Biochemist: The target is a putative pterin-4-alpha-carbinolamine dehydratase from a Marinimicrobia bacterium: MSCLSENEIQDRLLELNGWNFNENAVRKTFTFETYMESIGFINRLAEIAEEANHHPDMVVGWCRIDVAFTSHDQGGVTLACIQMAKAAESVL

The starting binder is this nanobody: EVQLVESGGGVVQPGGSLRLSCAASGFTISSYFMYWYRQAAGIERELIASIFPRRLTLYVDSVKGRFTISRDNSENTMYLQMNSLRAEDTGLYYCASARNFDDVHVDFIDYWGQGTLVTVSS

Predicted complex (target, then binder):
Amino acid sequence: MSCLSENEIQDRLLELNGWNFNENAVRKTFTFETYMESIGFINRLAEIAEEANHHPDMVVGWCRIDVAFTSHDQGGVTLACIQMAKAAESVL
Amino acid sequence: EVQLVESGGGVVQPGGSLRLSCAASGFTISSYFMYWYRQAAGIERELIASIFPRRLTLYVDSVKGRFTISRDNSENTMYLQMNSLRAEDTGLYYCASARNFDDVHVDFIDYWGQGTLVTVSS
Repeated sequence: MSCLSENEIQDRLLELNGWNFNENAVRKTFTFETYMESIGFINRLAEIAEEANHHPDMVVGWCRIDVAFTSHDQGGVTLACIQMAKAAESVL
Repeated sequence: EVQLVESGGGVVQPGGSLRLSCAASGFTISSYFMYWYRQAAGIERELIASIFPRRLTLYVDSVKGRFTISRDNSENTMYLQMNSLRAEDTGLYYCASARNFDDVHVDFIDYWGQGTLVTVSS
């Protein structure tokens, strides 16, 4: 079974800073000093997401990017979603 | 056929180092997601390190800063450099490969190695 239970999700989120499980996804808001820094982050994350064929939902605000990972195919948070959250941190 | 063969395991003292190898045959590792898992006695296998086809590396917190995953595409071999070893690192270490990062099937890992034993004891 690919989807993690809420307890499993919460345990794995202990290893990550600022991520929470909400509305059936693992989510974090990233803030930046300039708008172009935030767009750069989006582009770097997009390259990783395309390689993995696992794409976040993103809301682009002014110097703020809300990122959410969930498996649309599985209808929940999988281990791959946690891995992608770690990948997002690595391209920050 | 596809094979992953681990080597380099052994007995070391706390604080010591080991380098594990995972030699692949039957496929080209450069196009695969590659992983190291470990399994301590009485515990489920845990993913400890990942390397993406384009070389992004990810680690669990317990090994970050001590272990380094890498690969040599010309030798079709993945490595795990393990430094500052601790007793809790004792276990069987498996290499694994997957063509797809997020597989909706029951087992997303395409291939597993047989494991190499690492024992950290004084």

Structural biologist: Every structure and effect here is a computed prediction, with no binding measurements behind it.

Biochemist: Numbering each chain sequentially, is the binder's F52->N variant tighter or looser than the start?

Structural biologist: Looser, in the prediction. F52 in CDR2 rests against I48 and E51 on a target helix, and with asparagine the binder has no reliable placement. A small polar amide probably cannot replace the ring's broad packing surface.

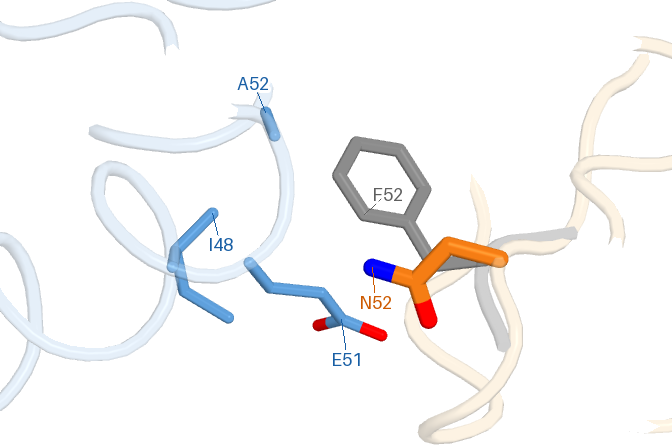
F52->N is overlaid on the earlier pose, with the old side chain gray, the new one orange, and target I48, E51 and A52 blue. These views use one predicted model apiece and draw its polar contacts as dashes; the text follows the consensus of the predictions, so the two can differ.

Biochemist: Does Y35->A leave binding unchanged?

Structural biologist: No, predicted binding goes down. Y35 in CDR1 only grazes target Q83, yet the pose becomes uncertain without it. That contact hardly explains the loss; perhaps the ring supports neighboring binder residues.

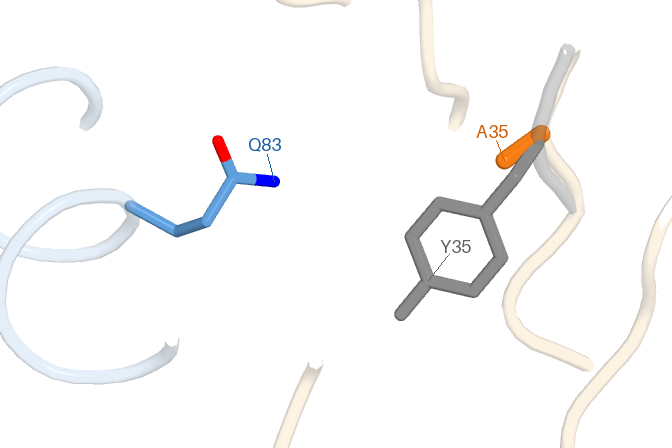
Y35->A is overlaid on the earlier pose beside target Q83.

Biochemist: With F33->Y, is binding tightened or loosened?

Structural biologist: Loosened, by the look of the model. F33 in CDR1 lies against target E51, and the tyrosine variant finds no convincing fit. The added hydroxyl may crowd the site or be buried without a partner.

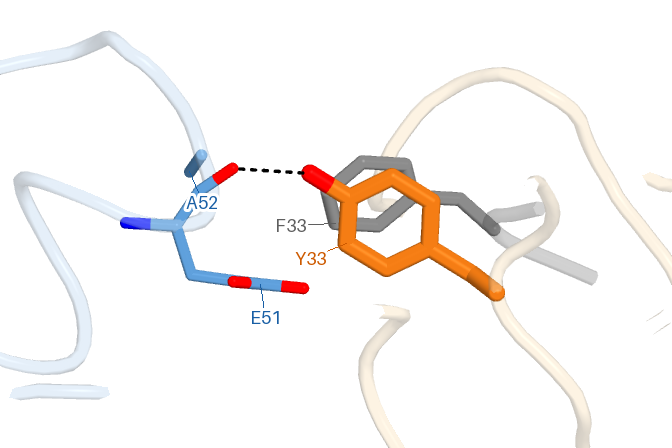
F33->Y is shown with target E51 and A52.

Biochemist: Is the binder improved by R54->S?

Structural biologist: It appears so in the prediction. R54 in CDR2 forms a salt bridge with target E47, packs against E51 and makes a backbone hydrogen bond to it. Serine gives up the bridge and packing but keeps the backbone bond and adds another hydrogen bond to E51. Binder Y59 also gains a backbone hydrogen bond to target K86. A short hydroxyl side chain may let the loop settle better, and this variant becomes the working design.

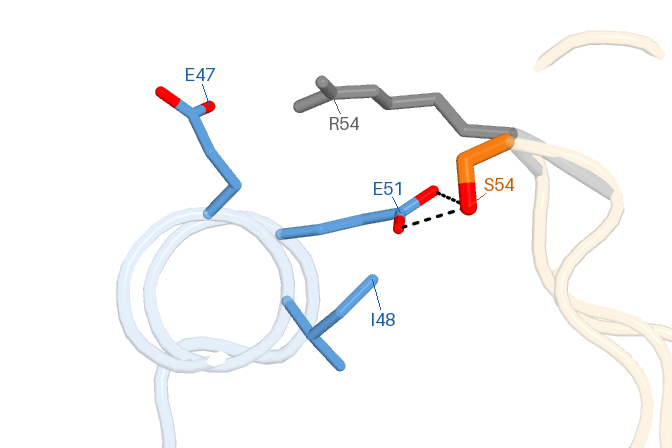
R54->S is shown with target E47, I48 and E51.

Biochemist: Relative to that design, is S54->H tighter or looser?

Structural biologist: Much looser, as modelled, so serine stays. Its hydrogen bonding to target E51 gives way to an uncertain pose. Histidine's rigid ring may fit poorly where serine tucks in and arginine can bend away.

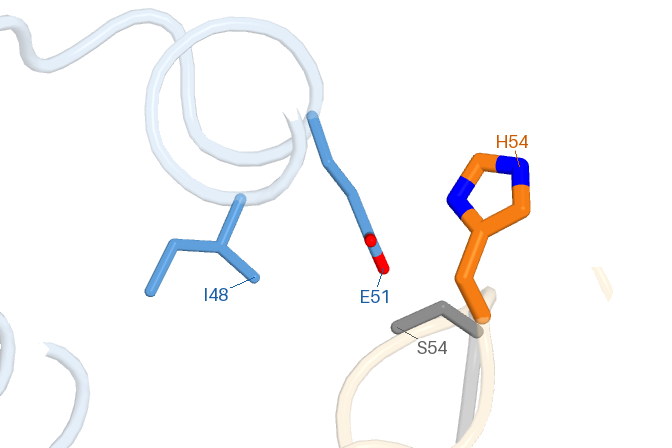
S54->H is shown with target I48 and E51.

Biochemist: Does H105->S leave binding unchanged?

Structural biologist: Yes, predicted binding is about the same. H105 in CDR3 has no consistent target contact here, and serine merely brushes target L79, so little seems at stake. The working design keeps histidine.

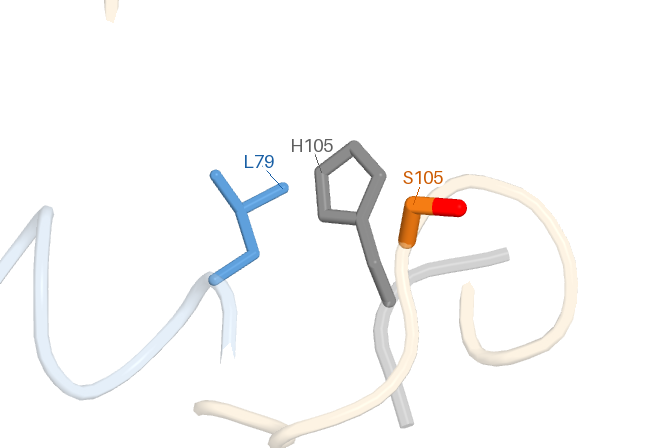
H105->S is shown with target L79.

Biochemist: Does L56->W tighten binding or loosen it?

Structural biologist: It loosens it greatly, going by the prediction. L56 in CDR2 nestles against target I48 and A87, whereas the tryptophan variant cannot be placed with confidence. This nonpolar patch probably has room for leucine but not a double ring.

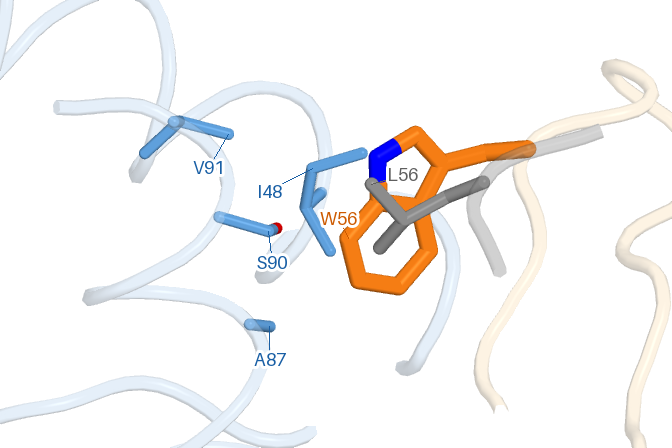
L56->W is shown with target I48, A87, S90 and V91.

Biochemist: Is F101->V an improvement?

Structural biologist: It appears not; computed binding worsens. F101 in CDR3 covers target A52, A80, Q83 and M84. Valine retains only the A52 packing, while gaining a backbone-to-backbone hydrogen bond with A52 and a backbone hydrogen bond to target H54. In this variant, those bonds apparently fail to offset the lost packing.

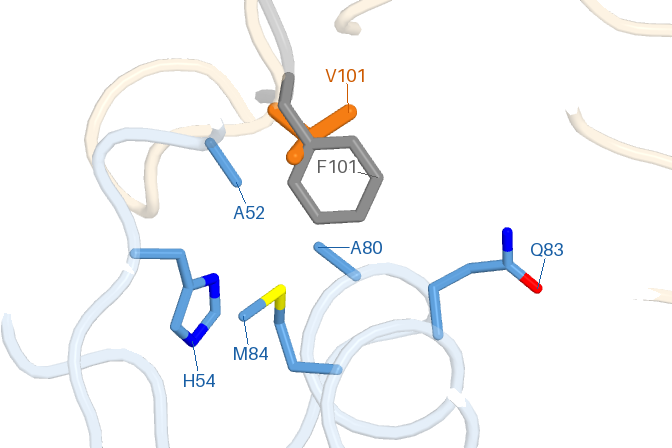
F101->V is shown with target A52, H54, A80, Q83 and M84.

Biochemist: Is F52->H tighter or looser than the working design?

Structural biologist: Far looser, the model predicts. Phenylalanine's packing against target I48 and E51 is replaced by no dependable arrangement. Histidine keeps a ring but, like asparagine, is smaller and more polar, suggesting that this position needs a broad hydrophobic face.

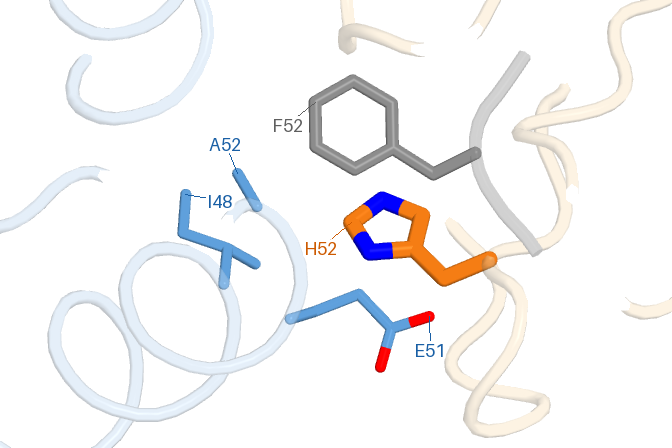
F52->H is shown with target I48, E51 and A52.

Biochemist: Does binding stay the same with F33->P?

Structural biologist: No, predicted binding drops sharply. The ring that meets target E51 is gone, and the pose is unresolved. Proline may also distort the CDR1 backbone. Together with the tyrosine result, this suggests a close fit around phenylalanine.

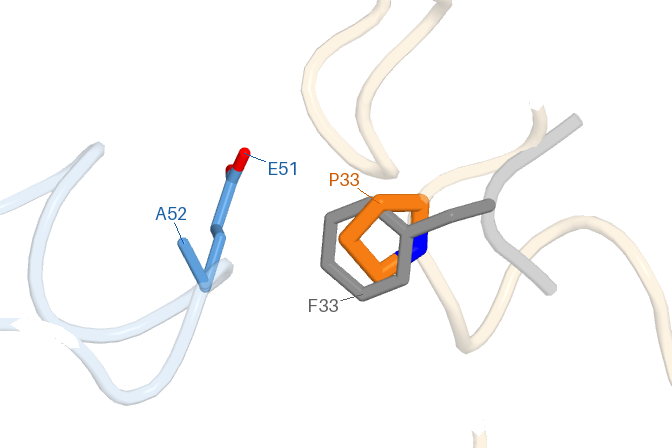
F33->P is shown with target E51 and A52.

Biochemist: With L58->M, is binding tightened or loosened?

Structural biologist: Greatly loosened, by the look of the prediction. L58 in CDR2 sits against Q83, K86 and A87 along a target helix, and methionine leaves the binder's placement in doubt. Both are hydrophobic, so leucine's branched shape may matter, as may the cost of ordering a more flexible chain.

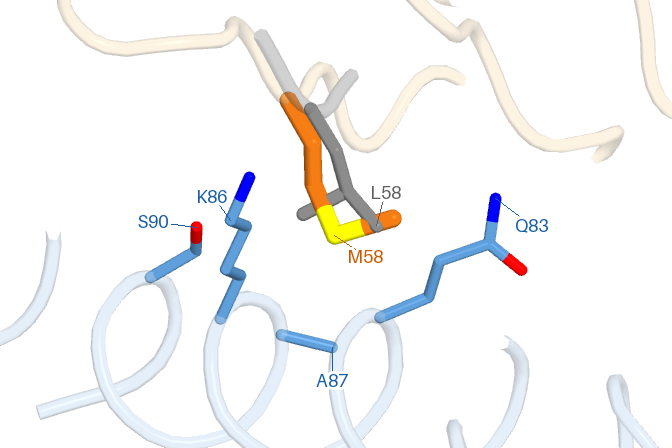
L58->M is shown with target Q83, K86, A87 and S90.

Biochemist: Does V104->L improve the binder?

Structural biologist: It appears not; modelled binding hardly changes. V104 in CDR3 has no persistent contact in the working design, while leucine reaches target L79 and Q83. The contacts don't explain why that extra packing brings no benefit. Valine stays.

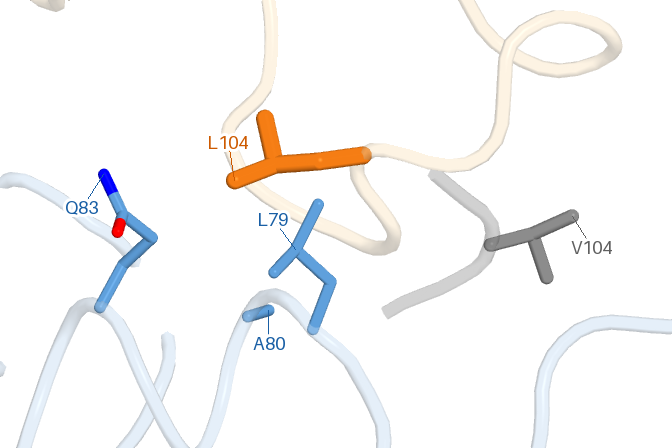
V104->L is shown with target L79, A80 and Q83, with the old binder overlaid on the new pose.

Biochemist: Is the F101->G variant a tighter or a looser binder?

Structural biologist: Tighter, as predicted, and it becomes the working design. The ring's packing against target A52, A80, Q83 and M84 disappears, but the backbones of binder G101 and D102 both hydrogen bond with the A52 backbone. In the binder's framework, L47 gains packing against target L79, and D61 a backbone hydrogen bond to target E15. Valine also bonds to A52, so that bond alone cannot explain it. Glycine's flexibility and lack of bulk may allow a seating that both larger residues hinder.

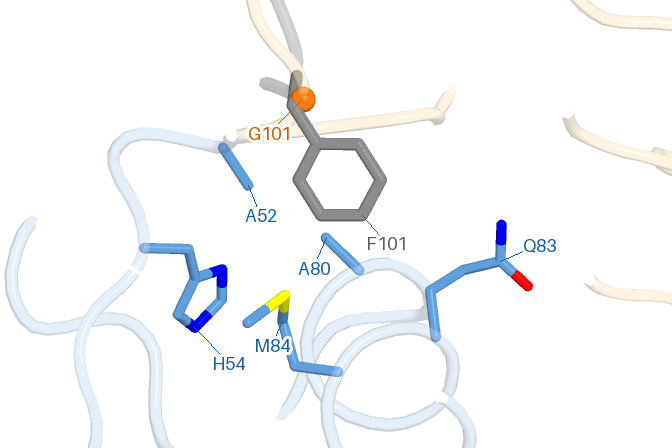
F101->G is shown with target A52, H54, A80, Q83 and M84.

Biochemist: Does F108->E leave binding unchanged?

Structural biologist: No, predicted binding goes up, and the swap is carried forward. F108 in CDR3 only skims target S2 and Q74. Glutamate hydrogen bonds to S2, and binder D102 gains a hydrogen bond to target H54. These polar target loops probably suit a carboxylate better than a scarcely used hydrophobic ring.

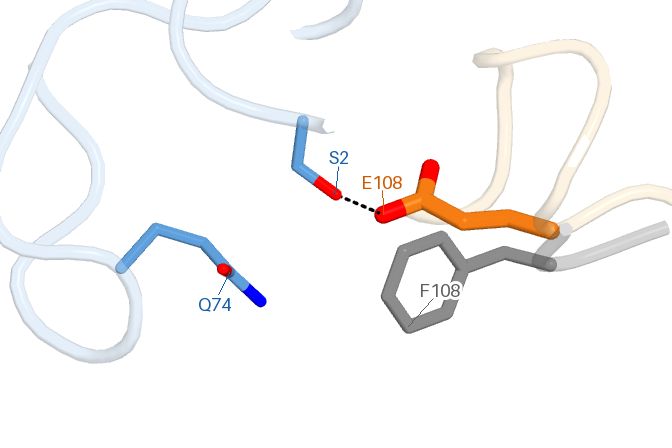
F108->E is shown with target S2 and Q74.

Biochemist: With P53->Q, does binding tighten or loosen?

Structural biologist: It loosens severely, according to the model. P53 in CDR2 presses against target E51, and glutamine yields no trustworthy pose. Proline may hold the turn that presents binder F52 and S54 to that same glutamate.

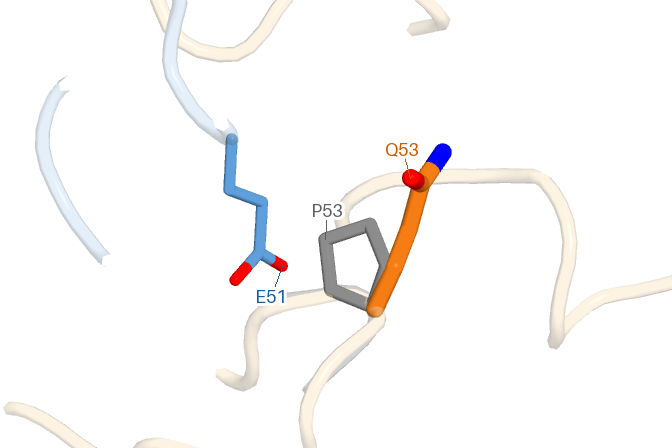
P53->Q is shown with target E51.

Biochemist: Is the binder improved by D102->L?

Structural biologist: It appears not; predicted binding worsens. Leucine keeps this CDR3 position's backbone bond with target A52, adds packing against A52 and M84, and removes a negative charge near target D73. However, the hydrogen bond to target H54 goes, as does binder G101's backbone bond with A52. Those bonds seem worth more than the added packing and relief of repulsion.

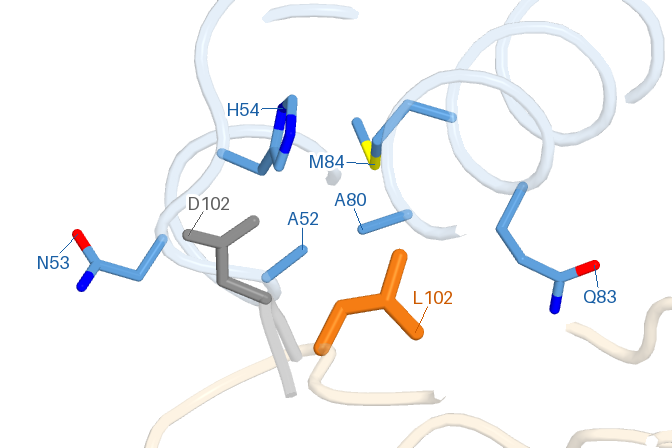
D102->L is shown with target A52, N53, H54, A80, Q83 and M84.

Biochemist: Which design ranks best overall?

Structural biologist: The one carrying R54->S/F101->G/F108->E, which has a confidently modelled interface and is predicted to bind far better than the start: EVQLVESGGGVVQPGGSLRLSCAASGFTISSYFMYWYRQAAGIERELIASIFPSRLTLYVDSVKGRFTISRDNSENTMYLQMNSLRAEDTGLYYCASARNGDDVHVDEIDYWGQGTLVTVSS

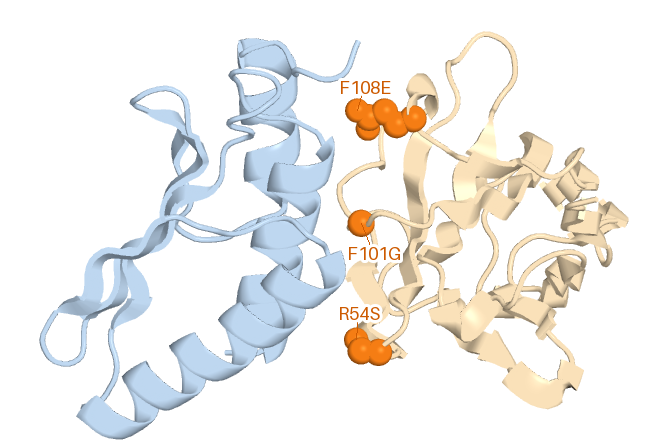
The whole final complex shows the target in pale blue and the binder in pale orange, with R54->S/F101->G/F108->E marked as orange spheres.

Biochemist: What does this target want from a binder?

Structural biologist: The predictions favor closely fitted nonpolar side chains against its helices. Binder F33, F52 and P53 gather around target E51, binder L56 meets target I48 and A87, and binder L58 lies along target Q83, K86 and A87. Every swap tried at those positions fares worse, even conservative ones, and binder Y35 is worth keeping despite little direct contact.

Around that core, they favor hydrogen bonding: a small serine at binder position 54 for target E51, glycine at 101 and aspartate at 102 for the target's A52 backbone, with that aspartate also reaching target H54, and glutamate at 108 for target S2.

They argue against polar replacements at binder positions 33 and 52, bulky rings at 54 and 56, and leucine at 102. The swaps at 104 and 105 make little difference. More hydrophobic contact is no guarantee of better predicted binding here, particularly when it costs CDR3 its hydrogen bonds to the target.